Reading the interface between a nanobody and PCu(A)C

The surface this nanobody covers is a patch of beta strands and an adjoining loop on the copper chaperone PCu(A)C from Sphingomonas. Small hydrophobic side chains lie there beside polar and positively charged ones.

The target sequence is: MTCASLLPSTGGLPRVRRRPMPTIRRTLPALLAALLAAGCGPKPGTVAVEQAWTRETAPGQSMAAVYFTISNDGAEDRLLAPTVVAPAGARASLHTGSMAGGVMRMRPAADGIAVPEGTTRLAPGGAHVMIEGLPGPLKAGGQLRLQLRFRVAGTRAVSVPVLPAGSAGPAA

The starting nanobody is: EVKLVESGGGLVQPGGSLRLSCAASGSIFSFEAVGWYRQTPGKQRDLVADITDNDEPWYGDSVKGRFTISRDNTKNTVYLQMNSLKPEDTAVYYCYGVRNNGKNYWGQGTQVTVSS

In silico complex, binder last:
């Protein structure tokens, strides 16, 4: 019944208390309960989206790929269908990609993209948000506005800068 | 059918203020985001500000610090408070909303003119 170690040996904490008075007054060896671990499962976490970017498009190009990094400091989440807030008229979808034999293969991610605790990168050559139906070219210095949806964390509005063609990502 | 209706445009002196309103009608649905574009003669519409359904505002660099977007879900209305107006803010302002993963709605536009 017990989730193991309800409490780690305190890794948690913090700040402890500052009563370091070593004390002979301490009478109970309460530390033995530390293995009674606290929560049985991960808590829903905070998700943040960072380092978003896309490249400017060539004349006549109506599609673009958007990349970013997701940090998740809690329970596993899932990135679901995004919405393009701007430019008006464009649509967004999730895709996964892989390289096989030097050829990029992209597949729609209808069930979303898993976002485990830690860092998840959407980068060239891998998963990305595909933008379709661009009403005009994306020019360096401009930006897109997206709303990303996470199954647990809810929505996140993201500004996506448009970088010059050939860029490998934002500078820092 | 959902319609967006703007109001509040007009003529104002530089340094003045205006408040634009965008009311949604005909539907009980909240937009995933609602915002304002503006268009000056001879240019494409530029995004000015938006606000998402969790009330996160965003502003373009040229208006940041001067404009404030807000949302009143009980009135189905989004407001754009425009302070410290400059002649370059002169434009037709369009309310814009997006629902259901990309369905797009536009208002008719309201003229804002900043001139002495």
């Amino acid at each position: 019944m017990t989730c193991a170690s309800l409490l780690p040996s305190t890794g948690g904490l913090p700040r402890v208390r500052r009563r370091p008075m070593p004390t002979i007054r301490r009478t109970l060896p309460a530390l033995l309960a530390a293995l009674l671990a606290a929560g049985c499962g991960p808590k829903p976490g905070t998700v943040a989206v960072e380092q978003a970017w896309t490249r400017e498009t060539a004349p006549g190009q109506s599609m673009a790929a958007v990349y970013f990094t997701i940090s998740n400091d809690g329970a596993e989440d899932r990135l679901l269908a995004p919405t393009v807030v701007a430019p008006a008229g464009a649509r967004a979808s999730l895709h996964t990609g892989s390289m096989a034999g030097g050829v990029m293969r992209m597949r729609p991610a209808a069930d979303g993209i898993a976002v485990p605790e830690g860092t998840t990168r959407l980068a060239p050559g891998g998963a990305h948000v595909m933008i379709e139906g661009l009403p005009g070219p994306l020019k360096a210095g401009g930006q897109l506005r997206l709303q990303l949806r996470f199954r647990v964390a809810g929505t996140r509005a993201v500004s996506v800068p448009v970088l010059p063609a050939g860029s490998a990502g934002p500078a820092a | 059918e959902v319609k967006l209706v703007e109001s509040g445009g007009g003529l104002v002196q530089p340094g003045g203020s205006l408040r634009l309103s965008c009311a949604a009608s005909g539907s009980i649905f909240s937009f995933e985001a609602v915002g304002w574009y503006r268009q000056t003669p001879g240019k494409q519409r530029d995004l000015v500000a938006d606000i998402t359904d969790n009330d996160e505002p965003w502003y373009g660099d040229s208006v940041k610090g001067r404009f404030t977007i807000s949302r009143d879900n009980t009135k189905n209305t989004v407001y754009l408070q425009m302070n410290s107006l400059k002649p370059e803010d002169t434009a037709v302002y369009y309310c814009y909303g997006v629902r259901n993963n990309g369905k797009n709605y536009w208002g008719q536009g309201t003229q804002v003119t900043v001139s002495s």

Every structure and outcome here comes from computer prediction, with nothing measured in a lab. Residues are numbered sequentially along each chain, without an antibody numbering scheme. Each round makes substitutions in the running best, which at first is the starting nanobody.

Do E56D and N101G together make the binder stick better? No, predicted binding stays roughly where it was, and neither is kept. In the binder's CDR2, E56 hydrogen bonds to the backbone of target A157, while the shorter aspartate finds no lasting partner. Position 101, in CDR3, stays clear of the target either way. The bond to A157 therefore seems dispensable.

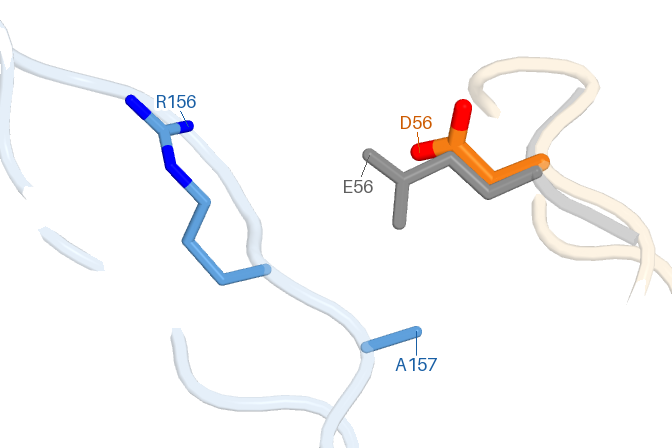
E56D beside target R156 and A157, with the old side chain in gray, the new one in orange and the target's residues in blue. The close-ups each come from a single predicted structure, whose polar contacts are dashed; the text follows the consensus of the predictions, so the two can differ.

How does the variant with E32Y and N101L stack up against the running best? It falls far behind in predicted binding and is dropped. The binder's E32, in CDR1, lies against target T83, hydrogen bonds to it and forms a salt bridge with target R149. Tyrosine may be too bulky here, but the variant has no reliable modelled pose, and the leucine at 101 could share the blame.

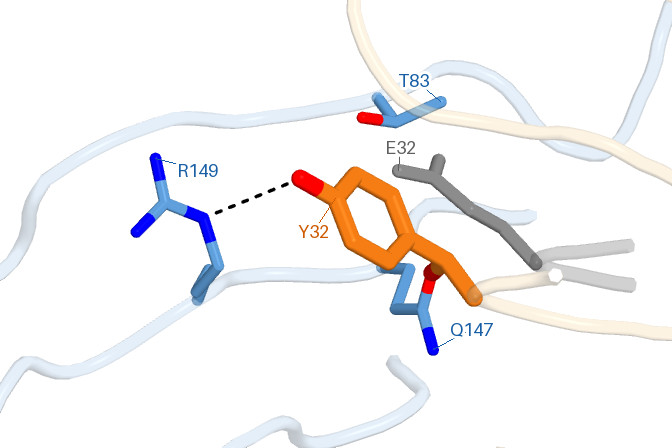
E32Y with target T83, Q147 and R149.

Does E32L damage the interface? No, predicted binding holds, though the running best stays unchanged. Leucine still rests on target T83 but gives up the hydrogen bond and salt bridge, while the binder's Y96 and V98 settle against target V85. Position 32 apparently needs no charge, so losing it is unlikely to explain the previous round.

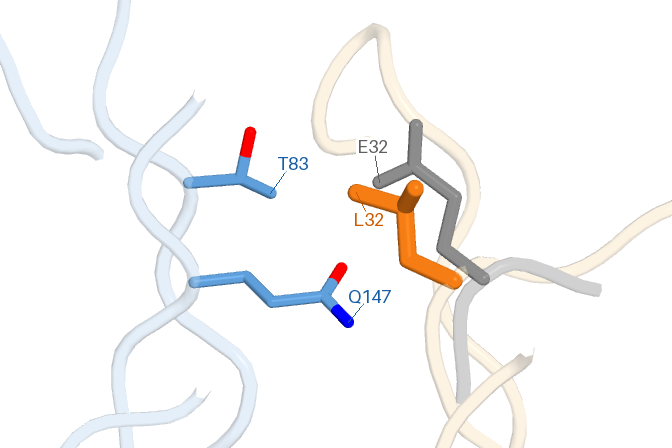
E32L near target T83 and Q147, with the old binder laid onto the new pose.

Where does N54R land relative to the running best? It lands far below in the prediction and is discarded. The binder's N54, in CDR2, hydrogen bonds to both the side chain and backbone of target T155. No dependable pose emerges with arginine, which is plausibly too long for that spot and brings positive charge toward an arginine-rich surface.

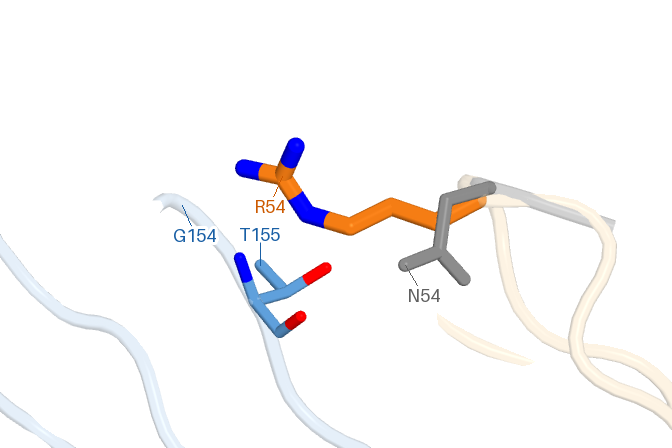
N54R near target G154 and T155, with the variant laid onto the earlier design's pose.

Do D50T and E56R make this a better binder? No, they are predicted to make a much worse one, and both are set aside. The binder's D50, in CDR2, sits against target V85 and forms a salt bridge with target R145. Threonine cannot supply that charge, and arginine at 56 reverses another negative charge nearby. Electrostatics is a reasonable suspect, but the pose is uncertain and the two effects cannot be separated.

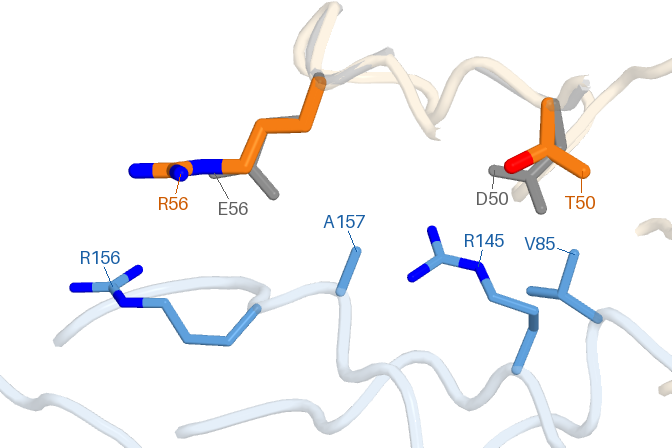
D50T and E56R near target V85, R145, R156 and A157, with the variant laid onto the earlier design's pose.

Would you expect E32T and R99K to loosen the binder's hold? They tighten it in the model, and both join the running best. T32 trades glutamate's contacts with target T83 and R149 for side-chain and backbone hydrogen bonds to target Q147. In CDR3, K99 grazes target T83, where arginine had no regular contact, and the backbone of binder N100 now bonds to that threonine. A small polar residue seems to suit position 32, though the gain belongs to the pair.

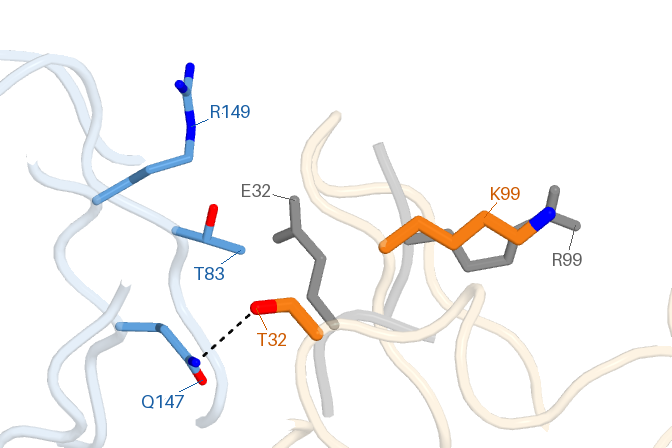
E32T and R99K with target T83, Q147 and R149.

Does W58G help the binder stick? No, predicted binding gets worse, so tryptophan stays. The binder's W58, in CDR2, lies against target R145 and hydrogen bonds to target S159. Glycine only brushes R145, and binder L47 loses its contact with that arginine too. New contacts from binder E56 and Y59 apparently cannot replace a broad aromatic ring, a natural partner for arginine.

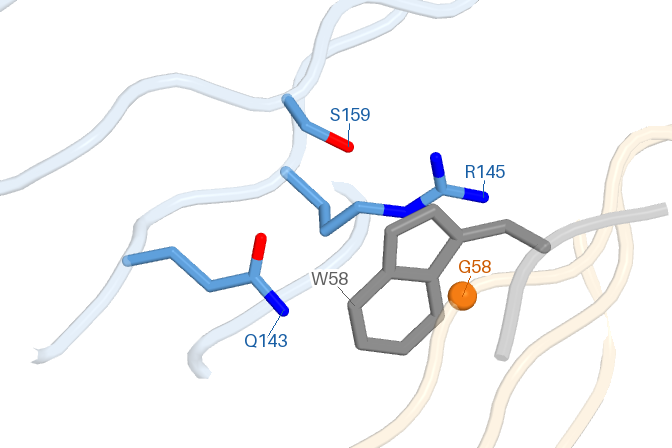
W58G with target Q143, R145 and S159.

How does the variant with V98F and G102S compare with the running best? It is predicted to be far behind and goes no further. Both positions are in the binder's CDR3, where V98 nestles against target V85 and G102 skims target T83. Each substitution adds bulk close to the target, so crowding is possible, but without a trustworthy pose neither can be singled out.

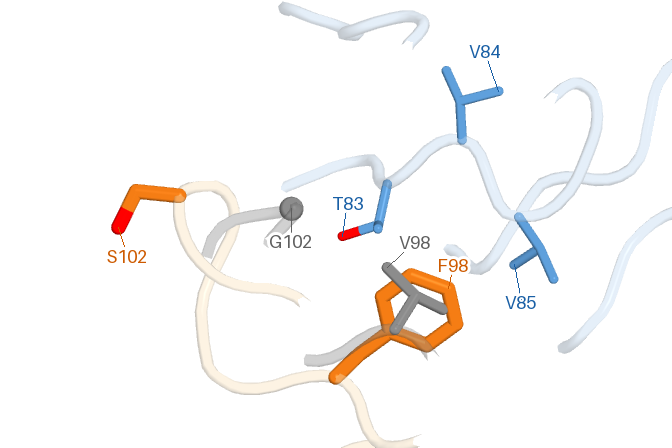
V98F and G102S with target T83, V84 and V85.

Does T52N harm the interface? No, it is predicted to benefit binding and is carried forward. In the binder's CDR2, T52 makes only glancing contact with target Q147 and A157. Asparagine hydrogen bonds to Q147 and fits against both it and target T155, probably because its amide reaches a little farther while remaining compact. The gain comes even though binder T32 loses its side-chain bond to Q147, and binder N54 loses a bond to T155.

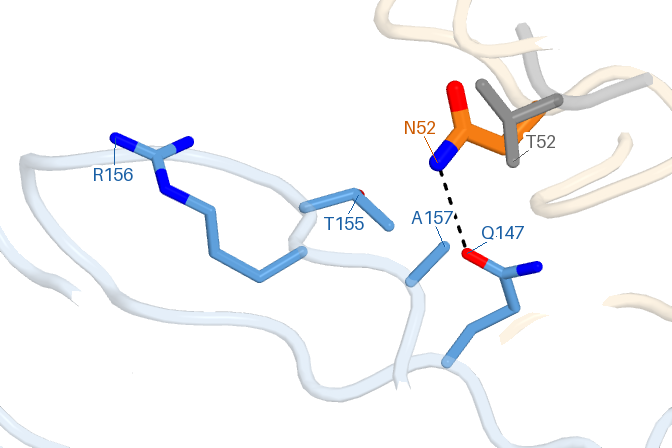
T52N with target Q147, T155, R156 and A157.

Where does the variant with D53S and Y96K land? Its predicted binding is far below the running best, and it is dropped. The binder's D53, in CDR2, hydrogen bonds to target T155, while Y96, in CDR3, covers target V85 and A88. Lysine would put a charge on that hydrophobic patch, and serine may fall short of T155. Either could matter, since the model finds no convincing pose.

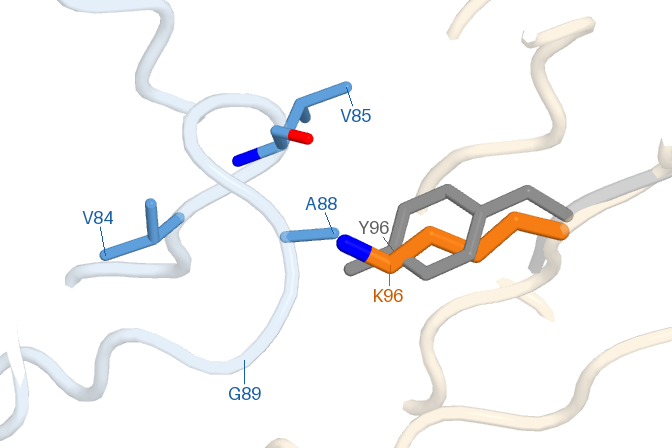
Y96K near target V84, V85, A88 and G89, with the variant laid onto the earlier design's pose.

Do E56D and Y96F make a better binder? Yes, according to the prediction, and both enter the running best. F96 covers target V85 and A88 just as tyrosine did, so the hydroxyl appears unnecessary. D56 gives up the backbone bond to target A157 and only brushes it, while binder T32 comes to rest on target T83. These contacts do not clearly explain the gain, and E56D's level showing in the first round, with another partner and background, cannot settle the credit.

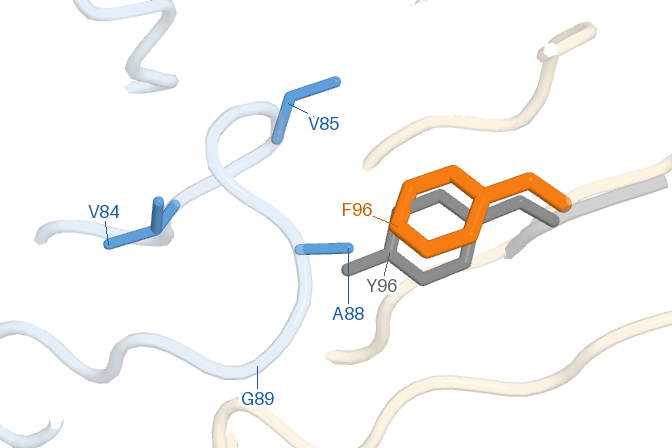
Y96F with target V84, V85, A88 and G89.

Would you expect W58I and N104V to loosen the hold? Yes, the modelled hold loosens greatly, and neither is kept. The binder's I58 still contacts target R145 and adds target A157. In CDR3, V104 skims target A88 and G89 much as asparagine did, but binder F96 loses contact with A88. That slip or the missing tryptophan ring may be responsible, though the contacts change little for so large a fall.

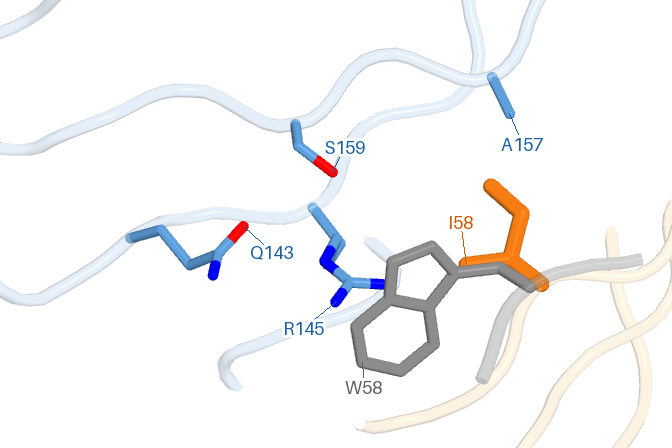
W58I with target Q143, R145, A157 and S159.

Does W58Q make the binder stick better? No, it makes predicted binding far worse, leaves no credible pose and is rejected. Glutamine can hydrogen bond but offers no ring to lay against target R145. Taken with the glycine and isoleucine variants, this suggests that binder position 58 needs a large aromatic face.

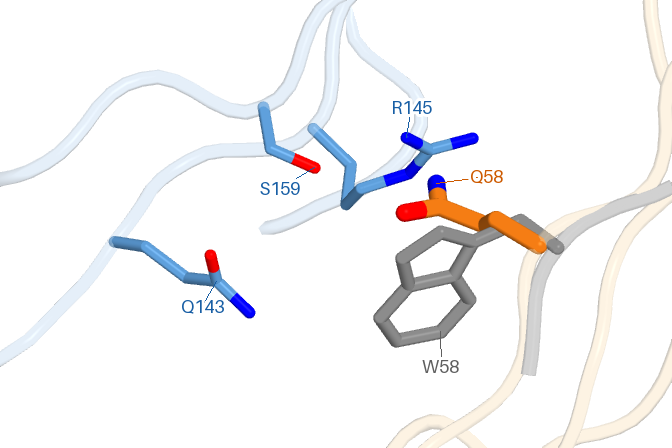
W58Q near target Q143, R145 and S159, with the variant laid onto the earlier design's pose.

How does the variant with D56F and N104K stack up? It trails far behind in predicted binding and is set aside. The binder's K104 gains hydrogen bonds to the backbone of target V84 and A88 and lies against V85 and A88. However, F56 loses the light contact with target A157, binder N52 no longer fits closely against target Q147 and T155, and binder T32 leaves target T83. Gains at one edge may come at the expense of the other, although either substitution could be the cause.

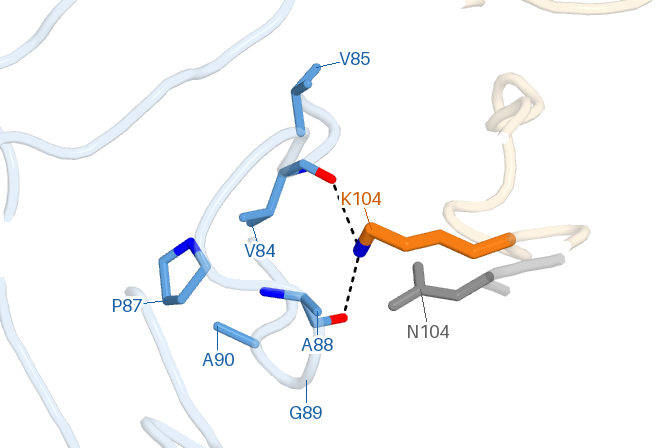
N104K with target V84, V85, P87, A88, G89 and A90.

Does N52F damage the interface? Yes, predicted binding suffers badly, so asparagine stays. The ring spreads across target V85, R145, L146, Q147 and A157, but position 52 loses its hydrogen bond to Q147. Binder T32 and D53 bond to that glutamine instead, while framework Y37 loses its bond to the backbone of target V85. The bulky ring probably disturbs the surrounding fit, a reminder that touching more residues need not help.

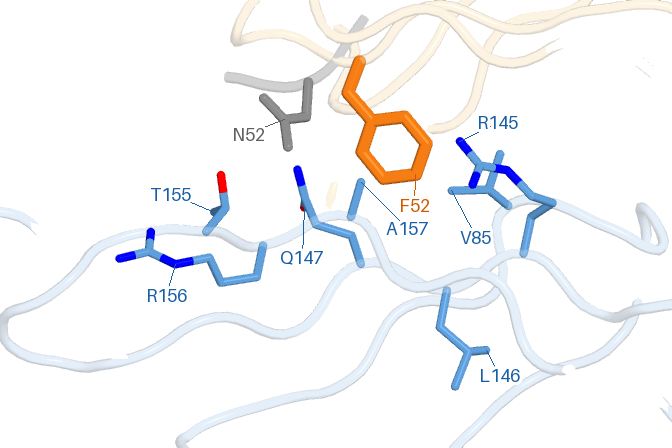
N52F with target V85, R145, L146, Q147, T155, R156 and A157.

The best design overall carries E32T, T52N, E56D, Y96F and R99K. It has a confidently modelled interface and is predicted to bind far better than the start.

Its sequence is: EVKLVESGGGLVQPGGSLRLSCAASGSIFSFTAVGWYRQTPGKQRDLVADINDNDDPWYGDSVKGRFTISRDNTKNTVYLQMNSLKPEDTAVYYCFGVKNNGKNYWGQGTQVTVSS

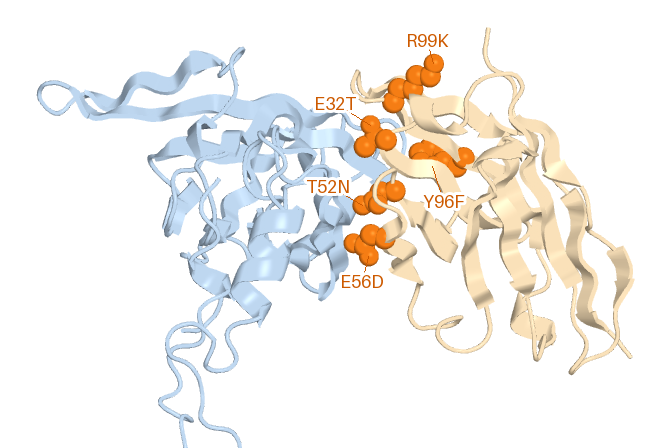
The whole final complex, with the target in pale blue, the binder in pale orange and the side chains that differ from the start as orange spheres.

For this target, the predictions favor hydrophobic cover over V85, A86 and A88, supplied by the binder's F96 and framework L47 and W106, with Y37 hydrogen bonding to the target backbone. At target R145, they favor tryptophan at binder position 58 and retaining the salt bridge from binder D50. Along target T83, Q147 and T155, they favor compact side chains: polar T32, N52 and D53, with N54 kept beside them and valine at 98.

They argue against replacing W58 with a nonaromatic residue, putting a bulky ring at 52 or placing arginine at 54. Rings at 32, 56 and 98, positive charge at 56 and 96, and changes at 50, 53, 102 and 104 also look risky, though each was tried only alongside another substitution.